The target is an HNH endonuclease from Enterococcus: MPIDSFYKSKRWIKKKNAILRRYQYECQESKRYGIRVKAEMVHHIYPRKEYPELAFVDWNLLPLTHKKHNMFHDRENDEIIGEGLYWQRKRQKEFERWKKDRESPPPFEI

The starting antibody Fv, with heavy (H:) and light (L:) chains each numbered sequentially: VH: EVQLVESGGGLVQPGGSLRLSCAASGFTVNKYAMHWVRQAPGQGLEWVAYILPYFELTSYADSVKGRFTISADTSKNTAYLQMNSLRAEDTAVYYCARDIRNNPFSSEGRVFKYWGQGTLVTVSS VL: DIQMTQSPSSLSASVGDRVTITCRASQSIYNYLAWYQQKPGKAPKLLIYSASTLQSGVPSRFSGSRSGTDFTLTISSLQPEDFATYYCQQSRRFSDIITFGQGTKVEIK

Co-folded model of the target and the binder:
């Protein structure tokens, strides 16, 4: 997939760096298993393609290595897999509250 | 190869109870949305309930809330529908179905690609 | 809850005809609509999801479209194997409730 211009934006780079600093630049999936490894990117737990509203929301952002991030995705079916589902469950309360807060109006049409 | 096989249908009296099973193969029930959809004789389709076992989420149609309970046993790779306080209008073929995606929070909505053969429940005096 | 009004309830057509079936949602459901075909004694079969995306293995004579809250299933040239009942189904983006239309029975003249 070509790199989305979103990831080159000044706003995203600033948010990414803030999130990395908050987590002391540690891969959070490796940390679950007692391994301290420097994070290389910030993953969207609930994918940005499906949830653009969550693109800059702190609880949805997770420092990872590229290796761990690749293990969370099935690129063929465009799906979250493996331990990516664990992180979605870990943030499930925040996601459900966000969903409830938005239920009154329908999404805008395109 | 994804397969879903329903069982447990039969004849039951009003006010009675019945438990339906949906045995799954070709995937792990734990990480998918599993649905029950019913069809009364000569009638259309009516969604009944779903479960997302890994996320501990369930949802029910208003017509069955408080009477039906959907569950899953991941060790048996099987979903269940416990039906209590049965009424004549619950008479239907009950299908189990799996969502097209393994992402339980899909923004494309819930879509049923995989269906079982159905099991008949008859509620009659 | 969102009501799905499907029309017509039945129709008769000849092989080769263009057939159009409509579903209207009582409120916006964006693209979250699927179409199913069901033959007697069989489970439903998915034809189209996301309003217009053709499911793998479904013949290209089937297509779907959306205009606001109106959704259309079109069979461009009806074949003998298309004799069936067709259902639309919605699952609004954040709704945990799923609703089917009442169905359209397509009969071959």
């Amino acid at each position: 997939m070509p790199i989305d211009s979103f990831y080159k934006s000044k706003r995203w780079i600033k948010k990414k760096n803030a999130i990395l600093r908050r987590y002391q630049y540690e891969c959070q999936e490796s940390k679950r298993y007692g391994i301290r490894v420097k994070a290389e990117m910030v993953h969207h737990i609930y994918p940005r393609k499906e949830y653009p509203e969550l693109a800059f929301v702190d609880w949805n952002l997770l420092p990872l290595t590229h290796k761990k991030h690749n293990m969370f995705h099935d690129r063929e079916n465009d799906e979250i897999i493996g331990e990516g589902l664990y992180w979605q469950r870990k943030r499930q309360k925040e996601f459900e509250r966000w969903k409830k807060d938005r239920e009154s109006p329908p999404p805008f049409e395109i | 190869e994804v397969q879903l096989v329903e069982s447990g249908g039969g004849l039951v009296q009003p006010g009675g109870s019945l438990r339906l099973s949906c045995a799954a193969s070709g995937f792990t029930v734990n990480k998918y949305a599993m649905h029950w959809v019913r069809q009364a004789p000569g009638q259309g389709l009516e969604w009944v309930a779903y479960i997302l076992p890994y996320f501990e989420l369930t949802s029910y149609a208003d017509s069955v809330k408080g009477r039906f309970t959907i569950s899953a046993d991941t060790s048996k790779n099987t979903a269940y529908l416990q039906m209590n306080s049965l009424r004549a209008e619950d008479t239907a073929v009950y299908y189990c179905a799996r969502d097209i995606r393994n992402n339980p929070f899909s923004s494309e909505g819930r879509v049923f690609k995989y269906w079982g053969q159905g099991t008949l429940v008859t509620v009659s005096s | 809850d969102i009501q799905m009004t499907q029309s017509p309830s039945s129709l008769s057509a000849s092989v080769g005809d263009r057939v159009t079936i409509t579903c209207r949602a009582s409120q916006s459901i964006y693209n979250y609509l699927a179409w199913y075909q069901q033959k007697p004694g069989k489970a439903p079969k998915l034809l189209i999801y996301s309003a217009s995306t053709l499911q793998s293995g479904v013949p290209s004579r089937f297509s779907g479209s959306r205009s606001g809250t109106d959704f259309t299933l079109t069979i461009s040239s009806l074949q003998p194997e298309d004799f069936a009942t067709y259902y639309c189904q919605q699952s609004r983006r954040f709704s945990d409730i799923i609703t089917f239309g009442q169905g359209t029975k397509v009969e071959i003249k």

All structures and binding outcomes here are computed, and none has been tested by experiment.

## H:Tyr54Phe/H:Phe105Met

In CDR-H2, H:Tyr54 rests against the target's Leu85 and Arg89 (target residues carry no prefix). In CDR-H3, H:Phe105 lies against Tyr46, Tyr51 and Phe95. What happens when the first loses its hydroxyl and the second trades its ring for methionine?

Computed binding goes up, and this becomes the working design. H:Phe54 adds Tyr86 to its neighbours, while H:Met105 packs only against Phe95. Both positions keep their backbone hydrogen bonds, to Arg89 and Tyr51 respectively, though H:Glu56 loses a salt bridge to Arg89. A less polar ring may suit the surface around Leu85, but neither mutation can be credited alone.

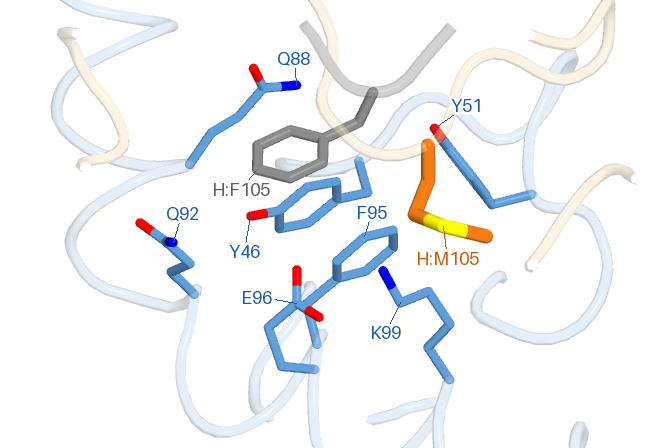
H:Phe105Met near Tyr46, Tyr51 and Phe95, with the old side chain gray, the new one orange and target residues blue. Here and below, any dashes link polar atoms that lie close in one sampled model; the discussion ignores those that don't recur across predictions.

## H:Leu57Lys

H:Leu57, in CDR-H2, only grazes Gln92 and Glu96. What does a long, positively charged side chain do here?

It is predicted to strengthen binding greatly, and it joins the working design. H:Lys57 lies against Glu96 and forms a salt bridge with it. That pairing, which leucine cannot offer, apparently outweighs the like charge of nearby Lys99.

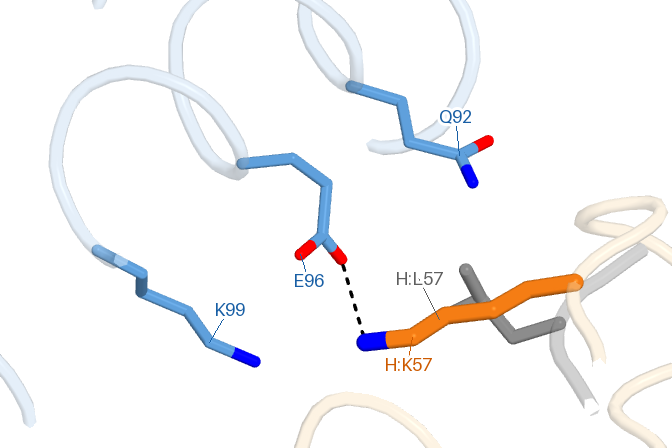
H:Leu57Lys beside Gln92, Glu96 and Lys99.

## H:Phe54Leu

H:Phe54 covers Leu85, Tyr86 and Arg89 on a target helix. How does leucine, also hydrophobic but smaller, compare?

The mutation is predicted to weaken binding, so phenylalanine stays. H:Leu54 keeps the backbone hydrogen bond to Arg89 but packs against Leu85 alone, and the return of the H:Glu56 salt bridge does not compensate. A broad ring seems necessary to span this patch.

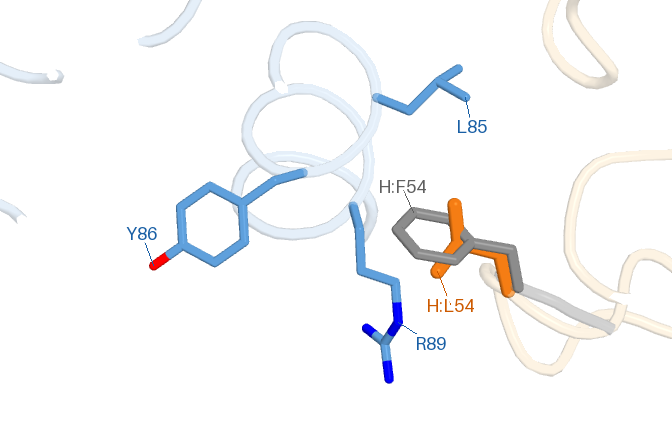
H:Phe54Leu beside Leu85, Tyr86 and Arg89.

## H:Asn103Ser

In the working design, H:Asn103 of CDR-H3 hydrogen-bonds to Gln88 and the backbone of Ile80. What follows from a shorter polar side chain?

Computed binding goes down, and asparagine is retained. H:Ser103 bonds to Glu50 and Tyr51 instead, while other loop residues pick up contacts with Asp78, Ile80 and Trp98. New contacts need not add up to a better interface: the longer amide's link between Ile80 and Gln88 is probably worth more.

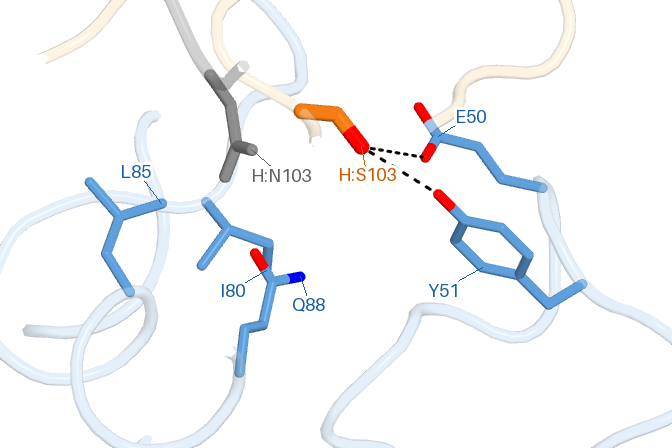
H:Asn103Ser among Glu50, Tyr51, Ile80 and Gln88.

## L:Ser95Gly

L:Ser95, in CDR-L3, just brushes the target's Ser104. Does removing its side chain matter?

The mutation is predicted to be tolerated, with essentially no change, and the working design keeps serine. L:Gly95 has no lasting contact with the target, although L:Arg93 now touches Phe108. The serine side chain evidently contributes little.

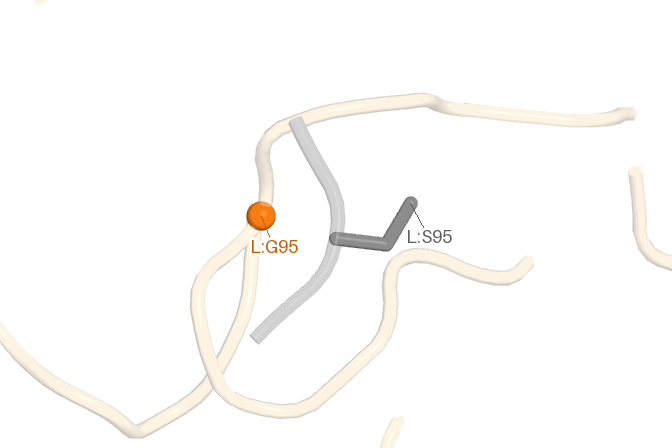
L:Ser95Gly, with the old binder laid onto the new pose and no target residue close enough to draw.

## H:Arg101Gly/L:Ser95Glu

H:Arg101 in CDR-H3 makes only glancing contact with Glu79, as L:Ser95 does with Ser104. What if one becomes glycine and the other glutamate?

This pair is predicted to be severely damaging and is set aside. Neither new residue holds a contact with the target, and L:Phe94 gains one with Glu103. These contacts do not explain the loss. Glycine might loosen CDR-H3, or the shift toward negative charge might sit poorly near Glu79 and Glu103.

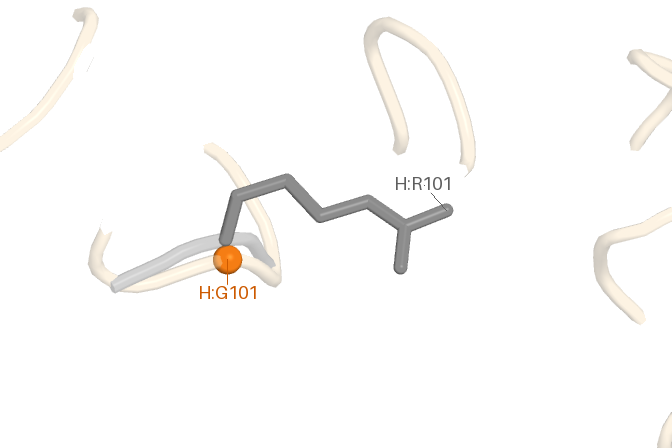
H:Arg101Gly, with the old binder laid onto the new pose and no target residue near enough to show.

## H:Ser106Phe/L:Phe94Met

H:Ser106 in CDR-H3 lightly touches Glu50 and Tyr51, while L:Phe94 in CDR-L3 rests against Trp98, Lys99, Arg102 and Ser104. How does the design fare with a ring added at one site and removed at the other?

Computed binding falls, leaving the working design as it was. H:Phe106 is no more engaged than serine, and L:Met94 keeps its predecessor's partners except Ser104. L:Arg93 gains contact with Tyr51. Methionine may fit Trp98 less well than a ring, though the largely unused bulk of H:Phe106 could also be responsible.

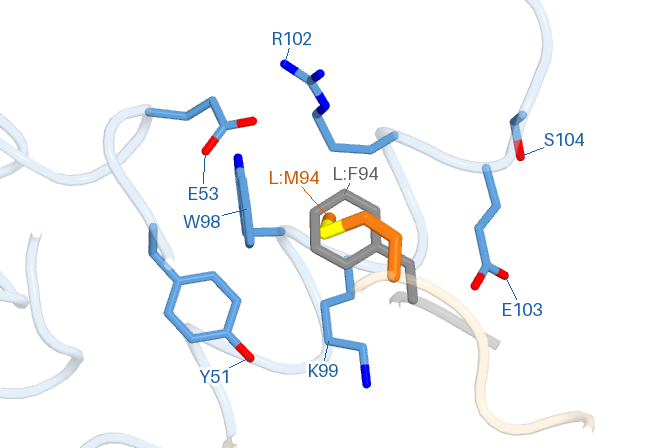
L:Phe94Met near Trp98, Lys99, Arg102 and Ser104.

## L:Tyr30Leu/L:Phe94Arg

L:Tyr30, in CDR-L1, lies against Pro106 and Glu109 near the target's C-terminus, and L:Phe94 sits on the patch around Trp98 and Lys99. What comes of replacing these rings with leucine and arginine?

Binding is predicted to weaken sharply, and both rings stay. L:Leu30 retains only Glu109. L:Arg94 forms a salt bridge with Glu53 and still touches Trp98, but leaves Lys99, Arg102 and Ser104. The new charge pair seemingly cannot repay the lost packing, although the cost cannot be divided between the mutations.

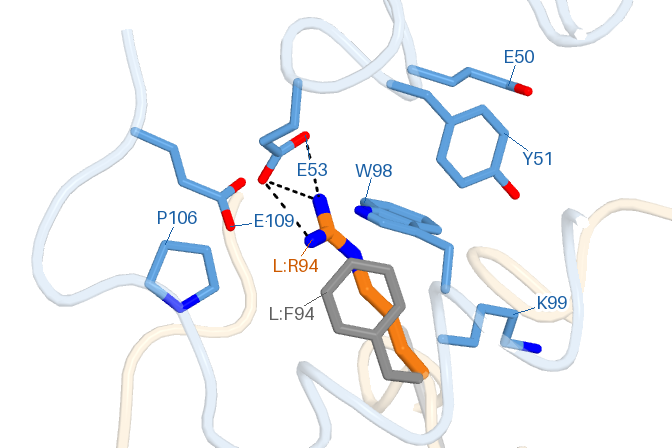
L:Phe94Arg among Glu53, Trp98 and Lys99.

## L:Ser95Phe

L:Ser95 has only its faint contact with Ser104. What does a large aromatic side chain do in its place?

Computed binding drops steeply, so serine remains. L:Phe95 does reach Glu103, a contact that hardly explains the result. Since glycine is tolerated, a plausible inference is that this position suits small residues, with a ring disturbing the loop or fitting poorly against an acidic neighbour.

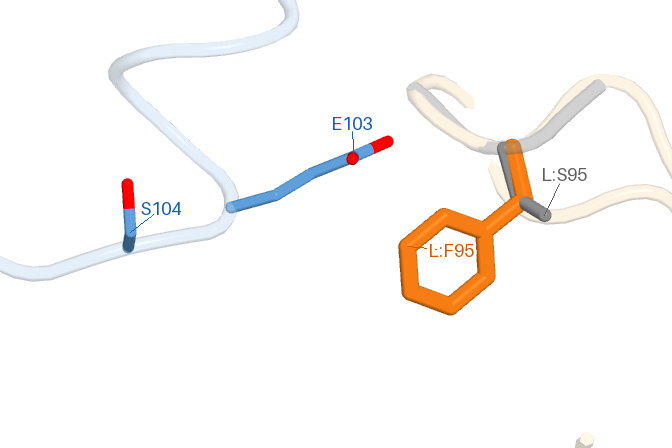
L:Ser95Phe beside Glu103 and Ser104.

## H:Phe54Glu

The ring of H:Phe54 lies across Leu85, Tyr86 and the positively charged Arg89. How does a negative side chain fare here?

It is predicted to be highly damaging and is not carried forward. H:Glu54 keeps only the backbone hydrogen bond to Arg89 and forms no salt bridge. Elsewhere, L:Phe94 gains contact with Tyr51. Together with the leucine result, this suggests that the site rewards broad nonpolar coverage more than an opposite charge.

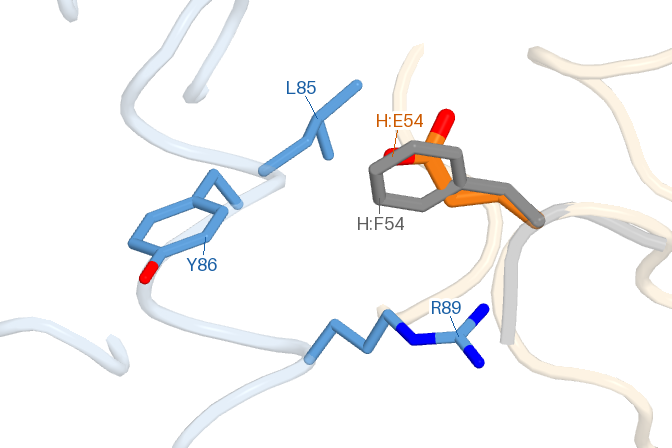
H:Phe54Glu next to Leu85, Tyr86 and Arg89.

## H:Asn102Met

H:Asn102, in CDR-H3, lies against Glu79 and hydrogen-bonds to it through both side chain and backbone. What happens when its amide gives way to a longer, nonpolar chain?

The mutation is predicted to be advantageous and enters the working design. H:Met102 keeps the backbone bond and packs along Asp74, Asn77, Glu79 and Ile81, while H:Asn103 settles against Ile80. Wider coverage of this target loop probably outweighs the lost side-chain hydrogen bond.

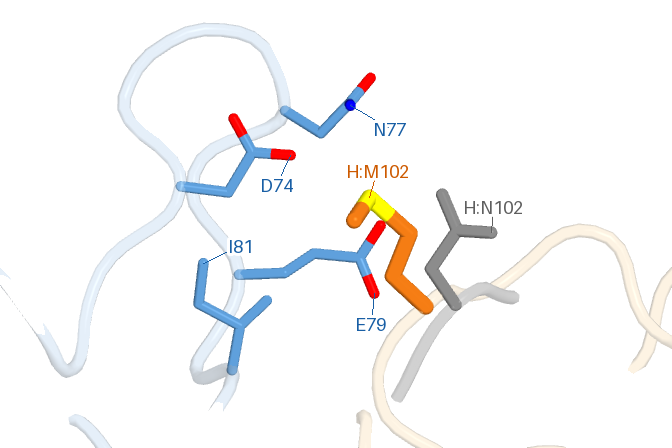
H:Asn102Met among Asp74, Asn77, Glu79 and Ile81.

## H:Met105Phe/H:Ser106Lys

H:Met105 now touches Tyr46 and Phe95, and H:Ser106 hydrogen-bonds to Glu50. What results from restoring the original ring with a lysine beside it?

Computed binding declines, and the pair is not kept. H:Phe105 adds packing against Tyr51 and Gln88, and H:Lys106 forms salt bridges with Glu50 and Asp78, among other gains. However, H:Lys31 and H:Phe55 lose Leu85, and H:Met102 loses Asp74. The larger residues may shift the binder, buying local contacts at the expense of established ones.

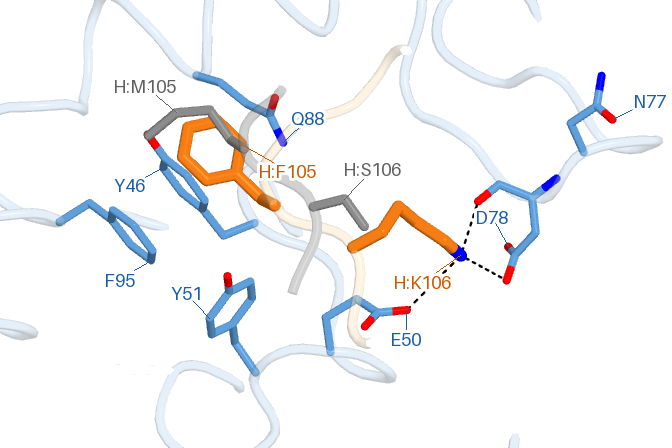
H:Met105Phe/H:Ser106Lys near Tyr46, Glu50, Tyr51, Asp78 and Phe95.

## H:Met102Arg/H:Met105Pro

H:Met102 stretches along Asp74, Asn77, Glu79 and Ile81, while H:Met105 meets Tyr46 and Phe95. How do arginine and a rigid proline serve in their places?

They are predicted to weaken binding greatly, so both methionines stay. H:Arg102 makes a salt bridge with Glu79 but gives up the rest of that loop, and H:Pro105 keeps only the backbone bond to Tyr51. H:Pro104 moves against Tyr46 and Gln88, H:Lys31 and H:Phe55 leave Leu85, and L:Asp96 nears the like-charged Glu96. Either mutation could be behind this apparent reshaping of the interface.

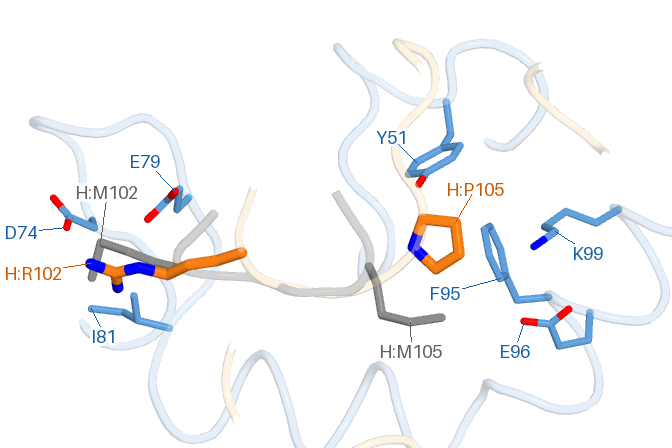
H:Met102Arg/H:Met105Pro near Tyr51, Glu79, Ile81 and Phe95.

## H:Met102Phe

H:Met102 follows the target loop from Asp74 to Ile81 and bonds to Glu79 through its backbone. Is an aromatic ring interchangeable with this flexible chain?

Computed binding goes down markedly, and methionine is retained. H:Phe102 leaves the loop for Leu85. H:Asn103 loses its hold on Ile80 and H:Ser107 a hydrogen bond to Glu50, though L:Tyr30 gains contact with Glu109. The stiff ring probably cannot fit where methionine does and displaces CDR-H3.

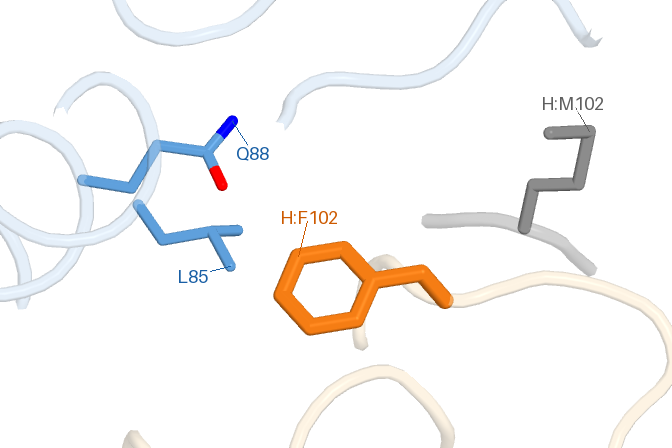
H:Met102Phe near Leu85 and Gln88, with the old binder laid onto the new pose.

## What the target wants

The best design carries H:Tyr54Phe/H:Leu57Lys/H:Asn102Met/H:Phe105Met and is predicted, with a confidently modelled interface, to bind far more strongly than the starting antibody.

Its sequence is: VH: EVQLVESGGGLVQPGGSLRLSCAASGFTVNKYAMHWVRQAPGQGLEWVAYILPFFEKTSYADSVKGRFTISADTSKNTAYLQMNSLRAEDTAVYYCARDIRMNPMSSEGRVFKYWGQGTLVTVSS VL: DIQMTQSPSSLSASVGDRVTITCRASQSIYNYLAWYQQKPGKAPKLLIYSASTLQSGVPSRFSGSRSGTDFTLTISSLQPEDFATYYCQQSRRFSDIITFGQGTKVEIK

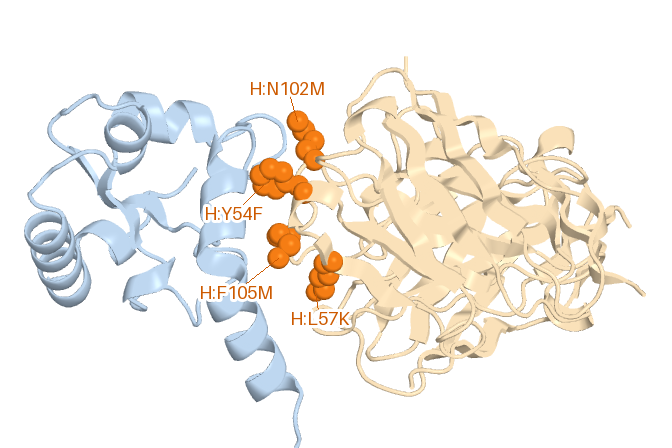
The whole final complex, with the target pale blue, the binder pale orange and side chains that differ from the start as orange spheres.

Along the target's helical surface, the predictions favor an aromatic ring at H:54 over Leu85, Tyr86 and Arg89, and a lysine at H:57 to pair with Glu96. H:Phe55 and H:Lys31, never varied, also cover Leu85.

Against the target's loops, they favor a slender, flexible nonpolar chain at H:102 and asparagine at H:103 to link Ile80 with Gln88. H:Ser106, H:Ser107 and L:Arg93 supply hydrogen bonds around Glu50, and L:Arg93 also pairs with Glu53. Methionine at H:105 against Tyr46 and Phe95, phenylalanine at L:94 against Trp98 and Lys99, and H:Arg101 and L:Tyr30 all appear worth keeping, though each is varied only alongside another mutation.

The predictions disfavor leucine or glutamate at H:54, serine at H:103, and a bulky ring at H:102 or L:95. A new salt bridge looks most useful where the old residue does little, and designs that gain one while surrendering established packing are predicted to bind more weakly.